Recognition of a Maricaulis Rap1a-domain protein by a nanobody loop

An arginine on one of the target's helices offered a binder several holds at once: a charged tip for a salt bridge, an aliphatic stem for nonpolar contact, and a backbone open to hydrogen bonding. The target was a Rap1a immunity protein domain-containing protein from Maricaulis, possibly a single domain of it, and the binder was a nanobody of 122 residues. All structures and binding effects described here were predicted by computation, not measured.

Target sequence: MPAPALLASLLFVQPVTAGFSEDPAQASIWLQQACRIQQVGYSGGVPVDHTEFCTCFDRNLREASTDDVYRVFALGSQGAVREQGLIEDWESARDTAAAEAGAMAPEVQASFTTILQSSLMACMNFSFQGE

Starting nanobody: QVQLVESGGGSVQPGESLRLSCQASGRFLGLVEAAWYRQAPGKQRELVARIRRSGSTDYGDSAWGRFTISRDNTRNTVYLQMTSLNVEDTAVYYCNGIFTFRPSGFIELSYWGRGTQVTVSS

Folding the sequences together gives this model.
């Protein structure tokens, strides 16, 4: 009977969510790659120039975040770098991150900017200074 | 948190116009991109119009020449002006917004409104 399959097909809107790894090691790869791309846009150079900064930034984010918040940052970062990222369907990454963030308590969502800013500031000594 | 609320939907006759509004609220650094999508009964959701932070726009085939997307950054509101409506424009219209958060816009999140019904019938 396809009626349950029809509802499951609507629930398969989740393929976006099911298609993204839940492994924190993969989230770390996504975050650092997106970080390096964005730092090139901000400070110049090439992605490898930003490795030390982005390693520090990722570590600070992971330490400051619960697993679910960290995953939102990873998926959202891939959405932000779009075609330049590792996730081919980066639009779904943004949709998934927003859905997961929206399921969180309001005070958790309100903390995102503080976590991101504090983590960035903690790593400024590793910033690439381009020519 | 970000919320998107659509308004301005309703029932109209062929040839008439409607203006849809989408109000964004919540804590965010900025609205990078906004779009209107629609879904008619039995059809897939399709892009109607998109507007970027730069002001550049894209239109879906069904909207080209008849609909105009615009945004008011001071009120965090996105509009869809629809003219020359016909029965085939009957659908639920959804607002979509791509938002950044401090600092540097490191992450982008995509939010959707609940939709507003537009019905075109004689």
């Amino acid at each position: 009977m396809p009626a349950p399959a029809l509802l499951a097909s609507l629930l398969f809107v989740q393929p976006v969510t099911a298609g993204f790894s839940e492994d924190p090691a993969q989230a770390s790869i996504w975050l650092q790659q997106a970080c390096r791309i964005q730092q090139v846009g901000y400070s110049g150079g090439v992605p490898v120039d930003h490795t030390e900064f982005c390693t520090c930034f990722d570590r600070n984010l992971r330490e400051a975040s619960t697993d679910d918040v960290y995953r939102v940052f990873a998926l959202g970062s891939q959405g932000a770098v779009r075609e330049q990222g590792l996730i081919e369907d980066w639009e779904s990454a943004r949709d998934t991150a927003a859905a997961e963030a929206g399921a969180m308590a309001p005070e958790v969502q309100a903390s995102f900017t503080t976590i991101l800013q504090s983590s960035l500031m903690a790593c400024m000594n590793f910033s690439f200074q381009g020519e | 948190q970000v919320q998107l609320v659509e308004s301005g939907g309703g029932s109209v006759q062929p040839g008439e116009s409607l203006r849809l509004s989408c109000q964004a609220s919540g804590r965010f650094l900025g609205l990078v991109e906004a779009a209107w999508y629609r879904q008619a009964p039995g059809k897939q959701r399709e892009l109607v119009a998109r507007i970027r932070r730069s002001g550049s726009t894209d239109y879906g085939d069904s909207a080209w020449g008849r609909f105009t997307i615009s945004r008011d950054n001071t009120r965090n509101t996105v509009y869809l002006q629809m003219t020359s409506l016909n029965v085939e424009d009957t659908a639920v219209y959804y607002c979509n917004g791509i938002f950044t958060f401090r600092p540097s816009g490191f992450i982008e999140l995509s939010y959707w409104g609940r939709g507003t019904q537009v019905t075109v019938s004689s």

Residues are numbered sequentially along each chain, without an antibody numbering scheme. The arginine was the target's Arg94, and the starting nanobody reached it and the surrounding helices mainly through its third complementarity-determining loop, CDR3. Each step made one or more replacements in the best design so far, called the parent.

Step 1. Ser110→Asn altered a CDR3 residue that lay against the target's Arg94 and Asp95, hydrogen-bonding to Asp95 and, backbone to backbone, to Arg94. With this replacement applied, predicted binding was about maintained, and the parent was kept. Asparagine preserved these contacts except for the backbone bond. Elsewhere, the binder's Trp112 lost its hydrogen bond to Asp95, while its Phe28 and Arg102 engaged the target's Thr113 and its Phe106 reached Leu116. Either small polar side chain seemed to suit the aspartate, and the other gains and losses may have cancelled.

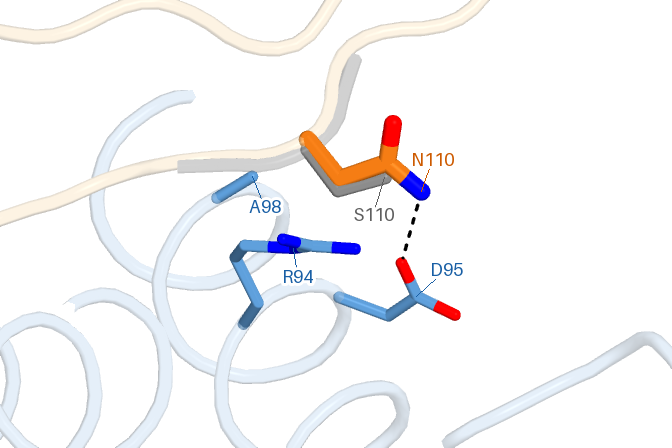
Ser110→Asn beside the target's Arg94, Asp95 and Ala98, with the old side chain gray, the new one orange and target residues blue. In every panel, a dashed line is a polar contact in that particular model; the text counts only contacts that most of the models share.

Step 2. Ile107→Tyr and Leu109→Met were made together in CDR3. The isoleucine had rested on the target's Phe73, Gly76, Ser77 and Leu116, and the leucine on Ala97 and Ala98. Owing to the pair, the modelled complex weakened greatly, and neither was retained. The variant could not be placed reliably on the target. A long phenolic side chain may have been too large for the isoleucine's seat against the helix, but the methionine's share in the loss could not be separated.

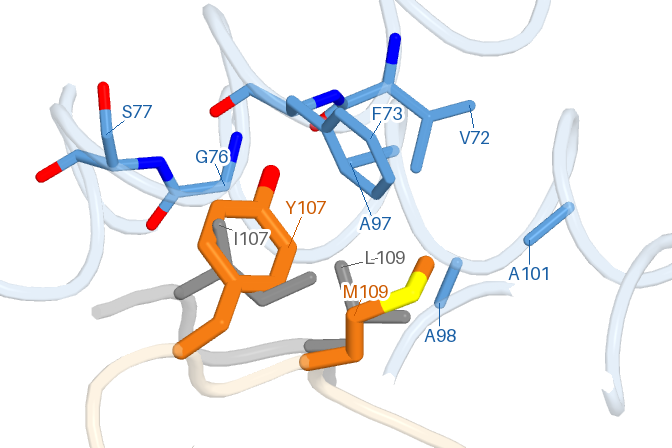
Ile107→Tyr and Leu109→Met, laid onto the parent's pose, with the target's Phe73, Gly76, Ser77, Ala97 and Ala98.

Step 3. Gly105→Phe and Phe106→Tyr changed adjacent CDR3 residues. The glycine had only grazed the target's Gln38 and Ala80. The phenylalanine had nestled among Leu31, Ala34, Cys35, Gln38, Phe57 and Ser77, with its backbone hydrogen-bonded to Gln38. For this variant, binding was expected to be far weaker than the parent's, and it was discarded. No dependable arrangement of the complex emerged. A hydroxyl in that largely nonpolar pocket could have been costly, as could a bulky ring in place of glycine.

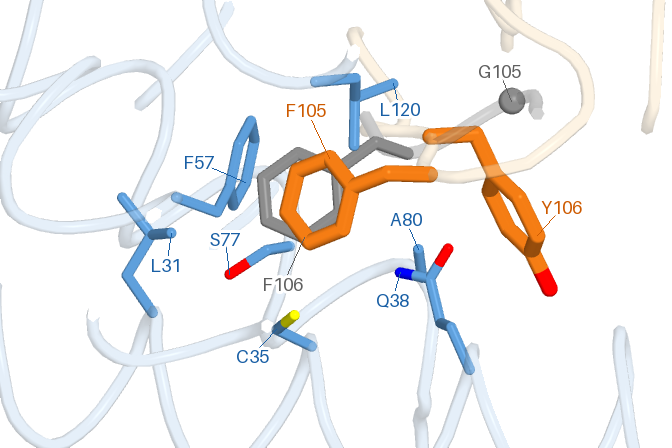
Gly105→Phe and Phe106→Tyr near the target's Leu31, Cys35, Gln38, Phe57 and Ser77.

Step 4. Tyr111→Gln removed an aromatic ring at the end of CDR3 that had lain on the target's Ala98. The predicted effect was strongly unfavorable for binding, and the tyrosine stayed. The variant's position on the target was uncertain. So modest a contact hardly explained the size of the loss; the ring may also have braced the loop in a way that flexible, polar glutamine could not.

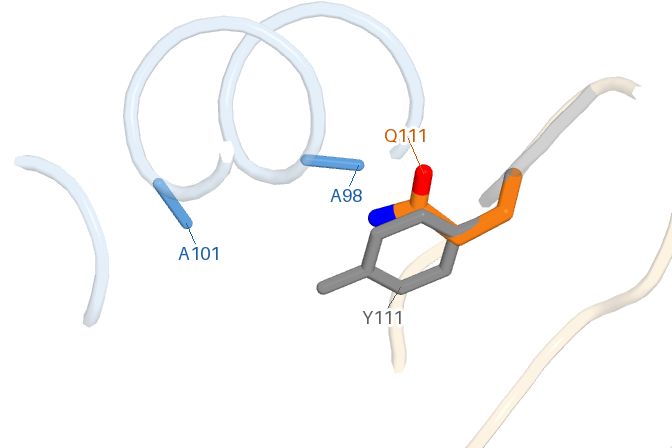
Tyr111→Gln, laid onto the parent's pose, beside the target's Ala98 and Ala101.

Step 5. Pro103→Gly took away a CDR3 ring that had pressed against the target's Leu116, Gln117 and Leu120. Judged against the parent, it conferred improved predicted binding, and the variant became the new parent. Glycine merely brushed Gln117, but the binder's Phe101 now reached Leu116. Releasing proline's restraint on the backbone probably let the loop settle differently, which was worth more than the contacts given up.

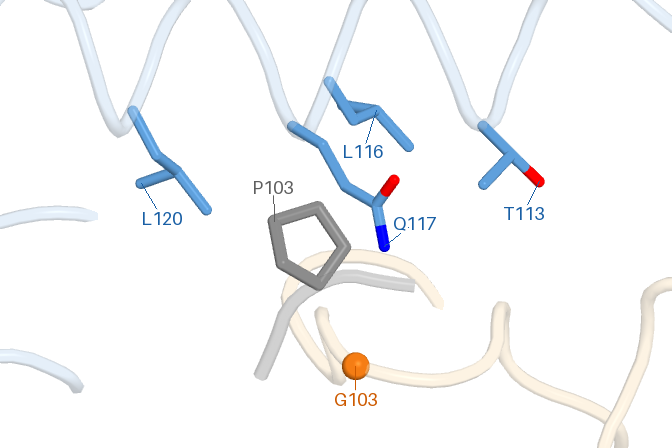
Pro103→Gly with the target's Thr113, Leu116, Gln117 and Leu120.

Step 6. Phe28→Thr in CDR1 accompanied Ile98→Val in CDR3. The phenylalanine had made glancing contact with the target's Thr113, and the isoleucine had leaned on Arg94. When both were applied, computed binding went up, and both were carried forward. Threonine made no lasting contact, valine still met Arg94, and the binder's Glu33, already paired with the target's Arg82, gained a salt bridge to Arg94. The shorter valine may have given the arginine room to reach the glutamate, although neither replacement was tested alone.

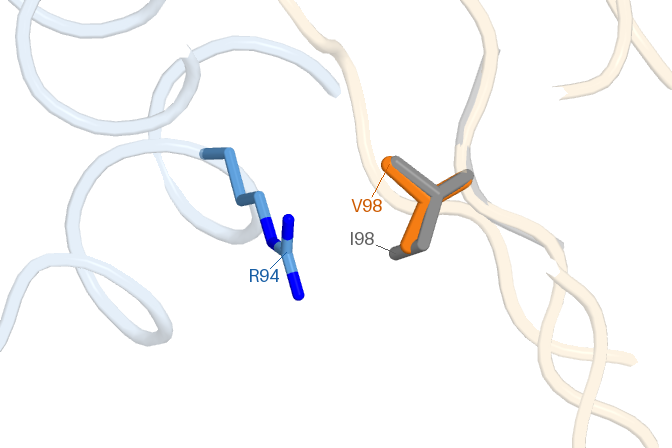
Ile98→Val beside the target's Arg94.

Step 7. Gly105→Pro replaced a residue whose backbone, in this parent, hydrogen-bonded to the target's Gln38. With proline in place, binding was predicted to be enhanced, and this variant became the parent. Proline only skimmed Gln38 and Tyr42, and the binder's Phe106 lost touch with Ala34, so the contacts did not explain the gain. The ring may have fixed the backbone in a useful turn just ahead of Phe106.

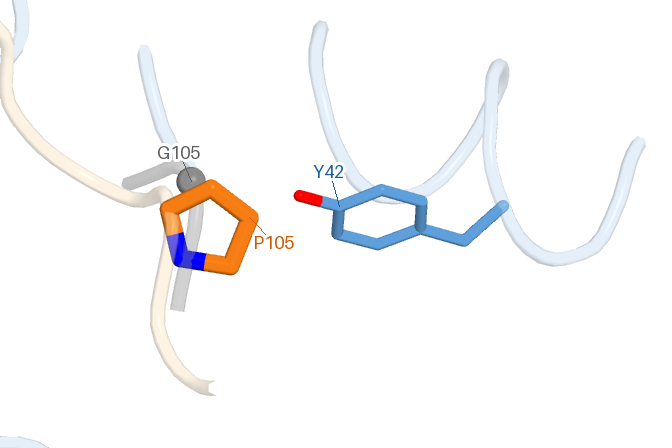
Gly105→Pro near the target's Tyr42.

Step 8. Ile107→Gln put an amide where the isoleucine had covered the target's Phe73, Gly76 and Ser77. Owing to this replacement, the complex was predicted to weaken severely, and isoleucine was kept. No trustworthy binding geometry was found. A helix face made of an aromatic ring and very small residues probably needed a compact hydrocarbon partner, and offered little to repay stripping water from an amide.

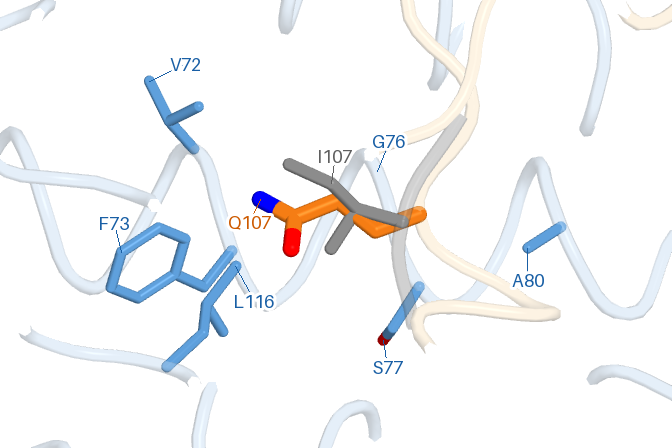
Ile107→Gln, laid onto the parent's pose, with the target's Phe73, Gly76, Ser77 and Leu116.

Step 9. Ser104→Gly removed a small CDR3 side chain that had lightly touched the target's Leu116, Gln117 and Leu120. For the glycine variant, expected binding was much weaker than the parent's, and it was set aside. Glycine held no persistent contact, although the binder's Glu108 added close contact with the target's Arg94. The lost contacts seemed too light to account for the result. Following Gly103, a second glycine may have left the loop too mobile.

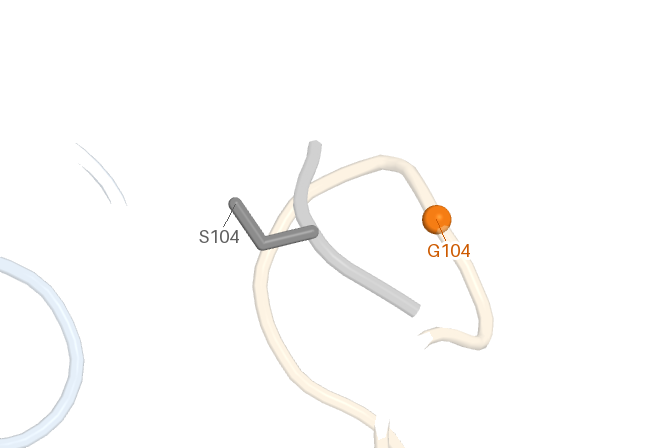
Ser104→Gly, with the parent laid onto the variant's pose and no target residue close enough to be drawn.

Step 10. Ser104→His put a larger side chain at the same position, on the fringe of the target's Leu116, Gln117 and Leu120. The computed effect was roughly neutral for binding, and the parent was unchanged. Histidine rested against Gln117. The position evidently had room for a ring, and having a side chain there may have mattered more than its size.

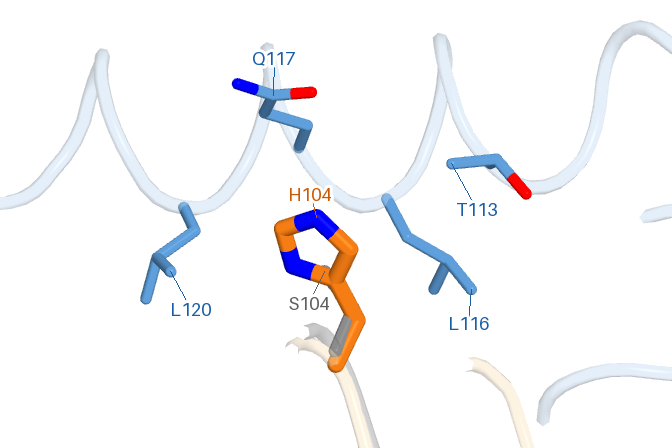
Ser104→His with the target's Thr113, Leu116, Gln117 and Leu120.

Step 11. Phe101→Arg exchanged the CDR3 ring lying on the target's Phe112 and Leu116 for a charged chain. Compared with the parent, it conferred diminished predicted binding and was not adopted. Arginine kept contact with Phe112 and hydrogen-bonded to the backbone of the target's Gln109, but left Leu116. The binder's Gln1, Phe106 and Ile107 gained contacts with Gln109, Ala34 and Leu116, respectively. These additions apparently did not make up for an aromatic ring on a nonpolar patch.

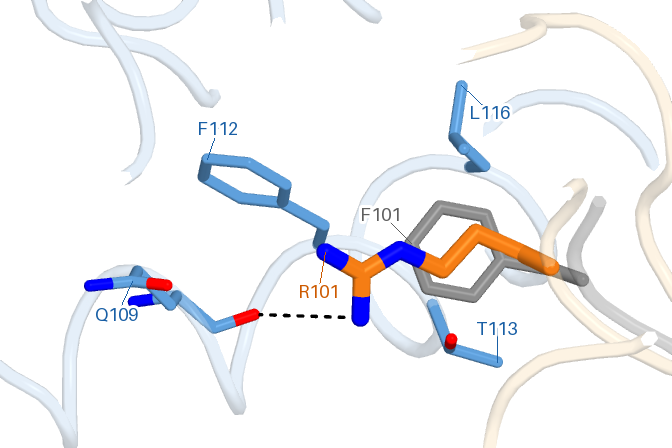
Phe101→Arg with the target's Gln109, Phe112, Thr113 and Leu116.

Step 12. Leu29→Ser altered a CDR1 residue that had no regular contact with the target. When it was applied, modelled binding went down, and leucine was retained. Serine likewise stayed clear of the target, and the only new contact joined the binder's Ile107 to Leu116. The interface did not explain the decline; leucine may have supported the nanobody's own loops.

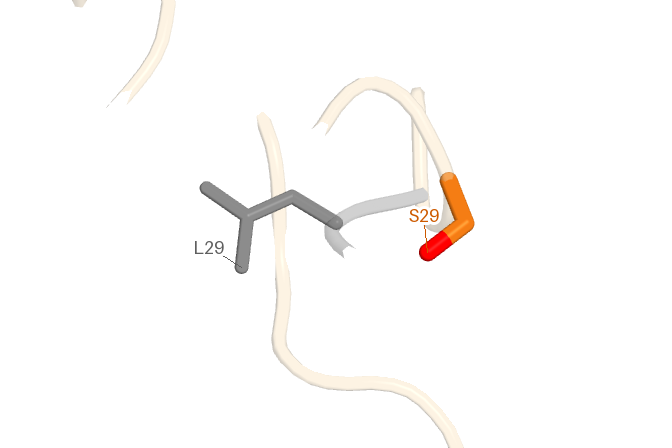
Leu29→Ser, with no target residue close enough to be drawn.

Step 13. Arg102→Asp and Ser104→Ala were combined in CDR3. The arginine had just reached the target's Gln117, and the serine still grazed Leu116, Gln117 and Leu120. With the pair applied, predicted binding was enhanced, and both passed into the new parent. Aspartate made no sustained contact, while alanine settled on Leu116. A methyl group plausibly suited that leucine better than a hydroxyl did, but the charge reversal at 102 could also have contributed.

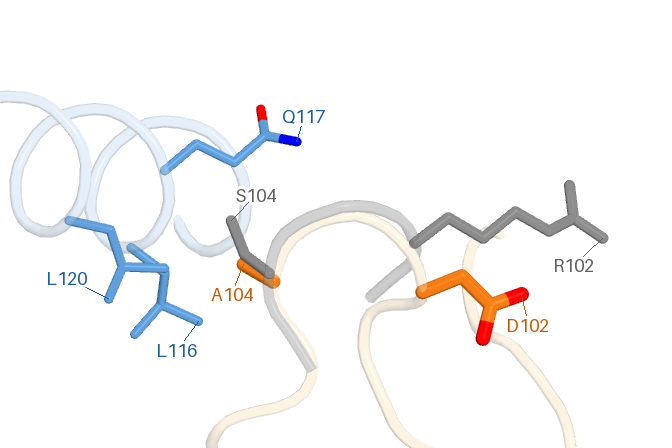
Arg102→Asp and Ser104→Ala near the target's Leu116, Gln117 and Leu120.

Step 14. Val98→Leu and Pro105→Leu enlarged the residue beside the target's Arg94 and the one skimming Gln38 and Tyr42. Owing to these replacements, the computed complex weakened sharply, and both were dropped. The binder shifted on the target. Leu98 still met Arg94, but Leu105 entered the pocket of Leu31, Cys35, Phe57 and Ser77, and the binder's Phe106 lost Phe57. Its Ala104 left Leu116 for the target's Gln39, Phe53 and Leu120, and its Glu33 lost the salt bridge to Arg94. Leu105 may have competed with Phe106, and Leu98 may have disturbed the arginine; their effects were not separated.

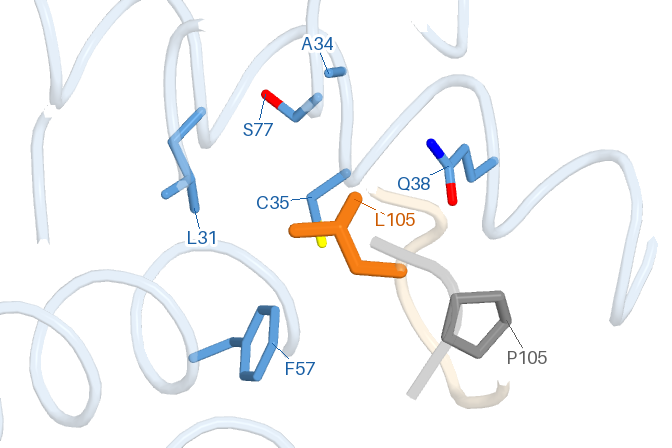
Pro105→Leu, with the parent laid onto the variant's pose, among the target's Leu31, Cys35, Gln38, Phe57 and Ser77.

Step 15. Glu33→Phe in CDR1 was paired with Gly103→Glu in CDR3. The original glutamate had formed salt bridges with the target's Arg82 and Arg94, and the glycine had brushed Gln117. For this variant, expected binding was about on par with the parent's, and the parent remained. Phe33 lay against Arg94, and Glu103 touched Thr113 and Gln117 only lightly. An aromatic face against arginine may have stood in for the ion pairs, although the two replacements could also have offset each other.

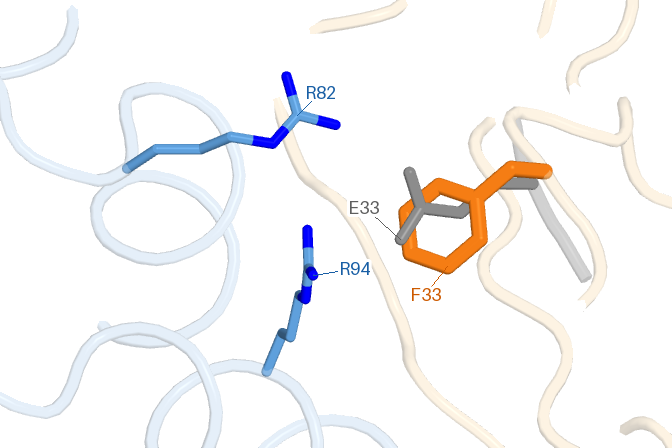
Glu33→Phe with the target's Arg82 and Arg94.

Step 16. Pro105→Phe and Ile107→Leu replaced the proline near the target's Gln38 and Tyr42 and the isoleucine on Phe73, Gly76 and Ser77. The predicted effect was markedly unfavorable for binding, and neither was kept. Phenylalanine only grazed Gln38, leucine held the isoleucine's partners and added Leu116, and the binder's Glu108 drew against Arg94. The contacts did not account for the loss. The loop's shape may have depended on proline's rigidity, isoleucine's branching or both.

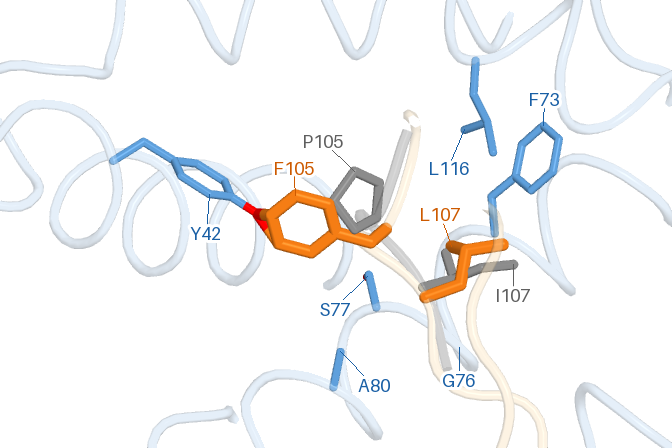
Pro105→Phe and Ile107→Leu with the target's Tyr42, Phe73, Gly76, Ser77 and Leu116.

The best design overall was the parent established in step 13, carrying Phe28→Thr, Ile98→Val, Arg102→Asp, Pro103→Gly, Ser104→Ala and Gly105→Pro. It was predicted to bind far better than the starting nanobody, and its interface was modelled with confidence.

Final nanobody: QVQLVESGGGSVQPGESLRLSCQASGRTLGLVEAAWYRQAPGKQRELVARIRRSGSTDYGDSAWGRFTISRDNTRNTVYLQMTSLNVEDTAVYYCNGVFTFDGAPFIELSYWGRGTQVTVSS

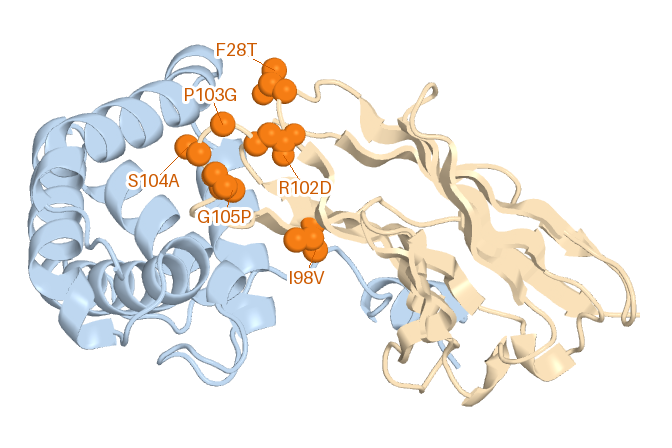
The whole final complex, with the target pale blue, the binder pale orange and the side chains that differ from the start as orange spheres.

The predictions favored a binder that kept a nonpolar core in CDR3. Phe106 filled the pocket formed by the target's Leu31, Cys35, Gln38, Phe57, Ser77 and Leu116, and Ile107 covered Phe73, Gly76 and Ser77. An aromatic ring at binder position 101 suited the target's Phe112, while Leu109 and Tyr111 covered the patch around Ala98. The binder's framework residues Gln39, Arg45 and Tyr94 also met the target's Phe12, though they were never varied.

Around the target's Arg94, the favored design placed valine at 98 and glutamates at 33 and 108, both also pairing with Arg82. Phenylalanine at 33 was tolerated in one double variant, and Glu108 went untested. A small polar residue at 110, serine or asparagine, served the target's Asp95. Ahead of Phe106, the predictions preferred glycine to proline at 103, a side chain at 104 (alanine in the best design) and proline at 105.

Predicted binding suffered from glycine at 104 and from polar replacements of the binder's Leu29, Phe101, Ile107 or Tyr111. It also fell steeply in every variant that put a large side chain at 105 or replaced Ile107, although most of those carried a second change. Added contacts alone were a poor guide, and the predictions appeared to favor a well-shaped loop that kept its existing nonpolar side chains seated.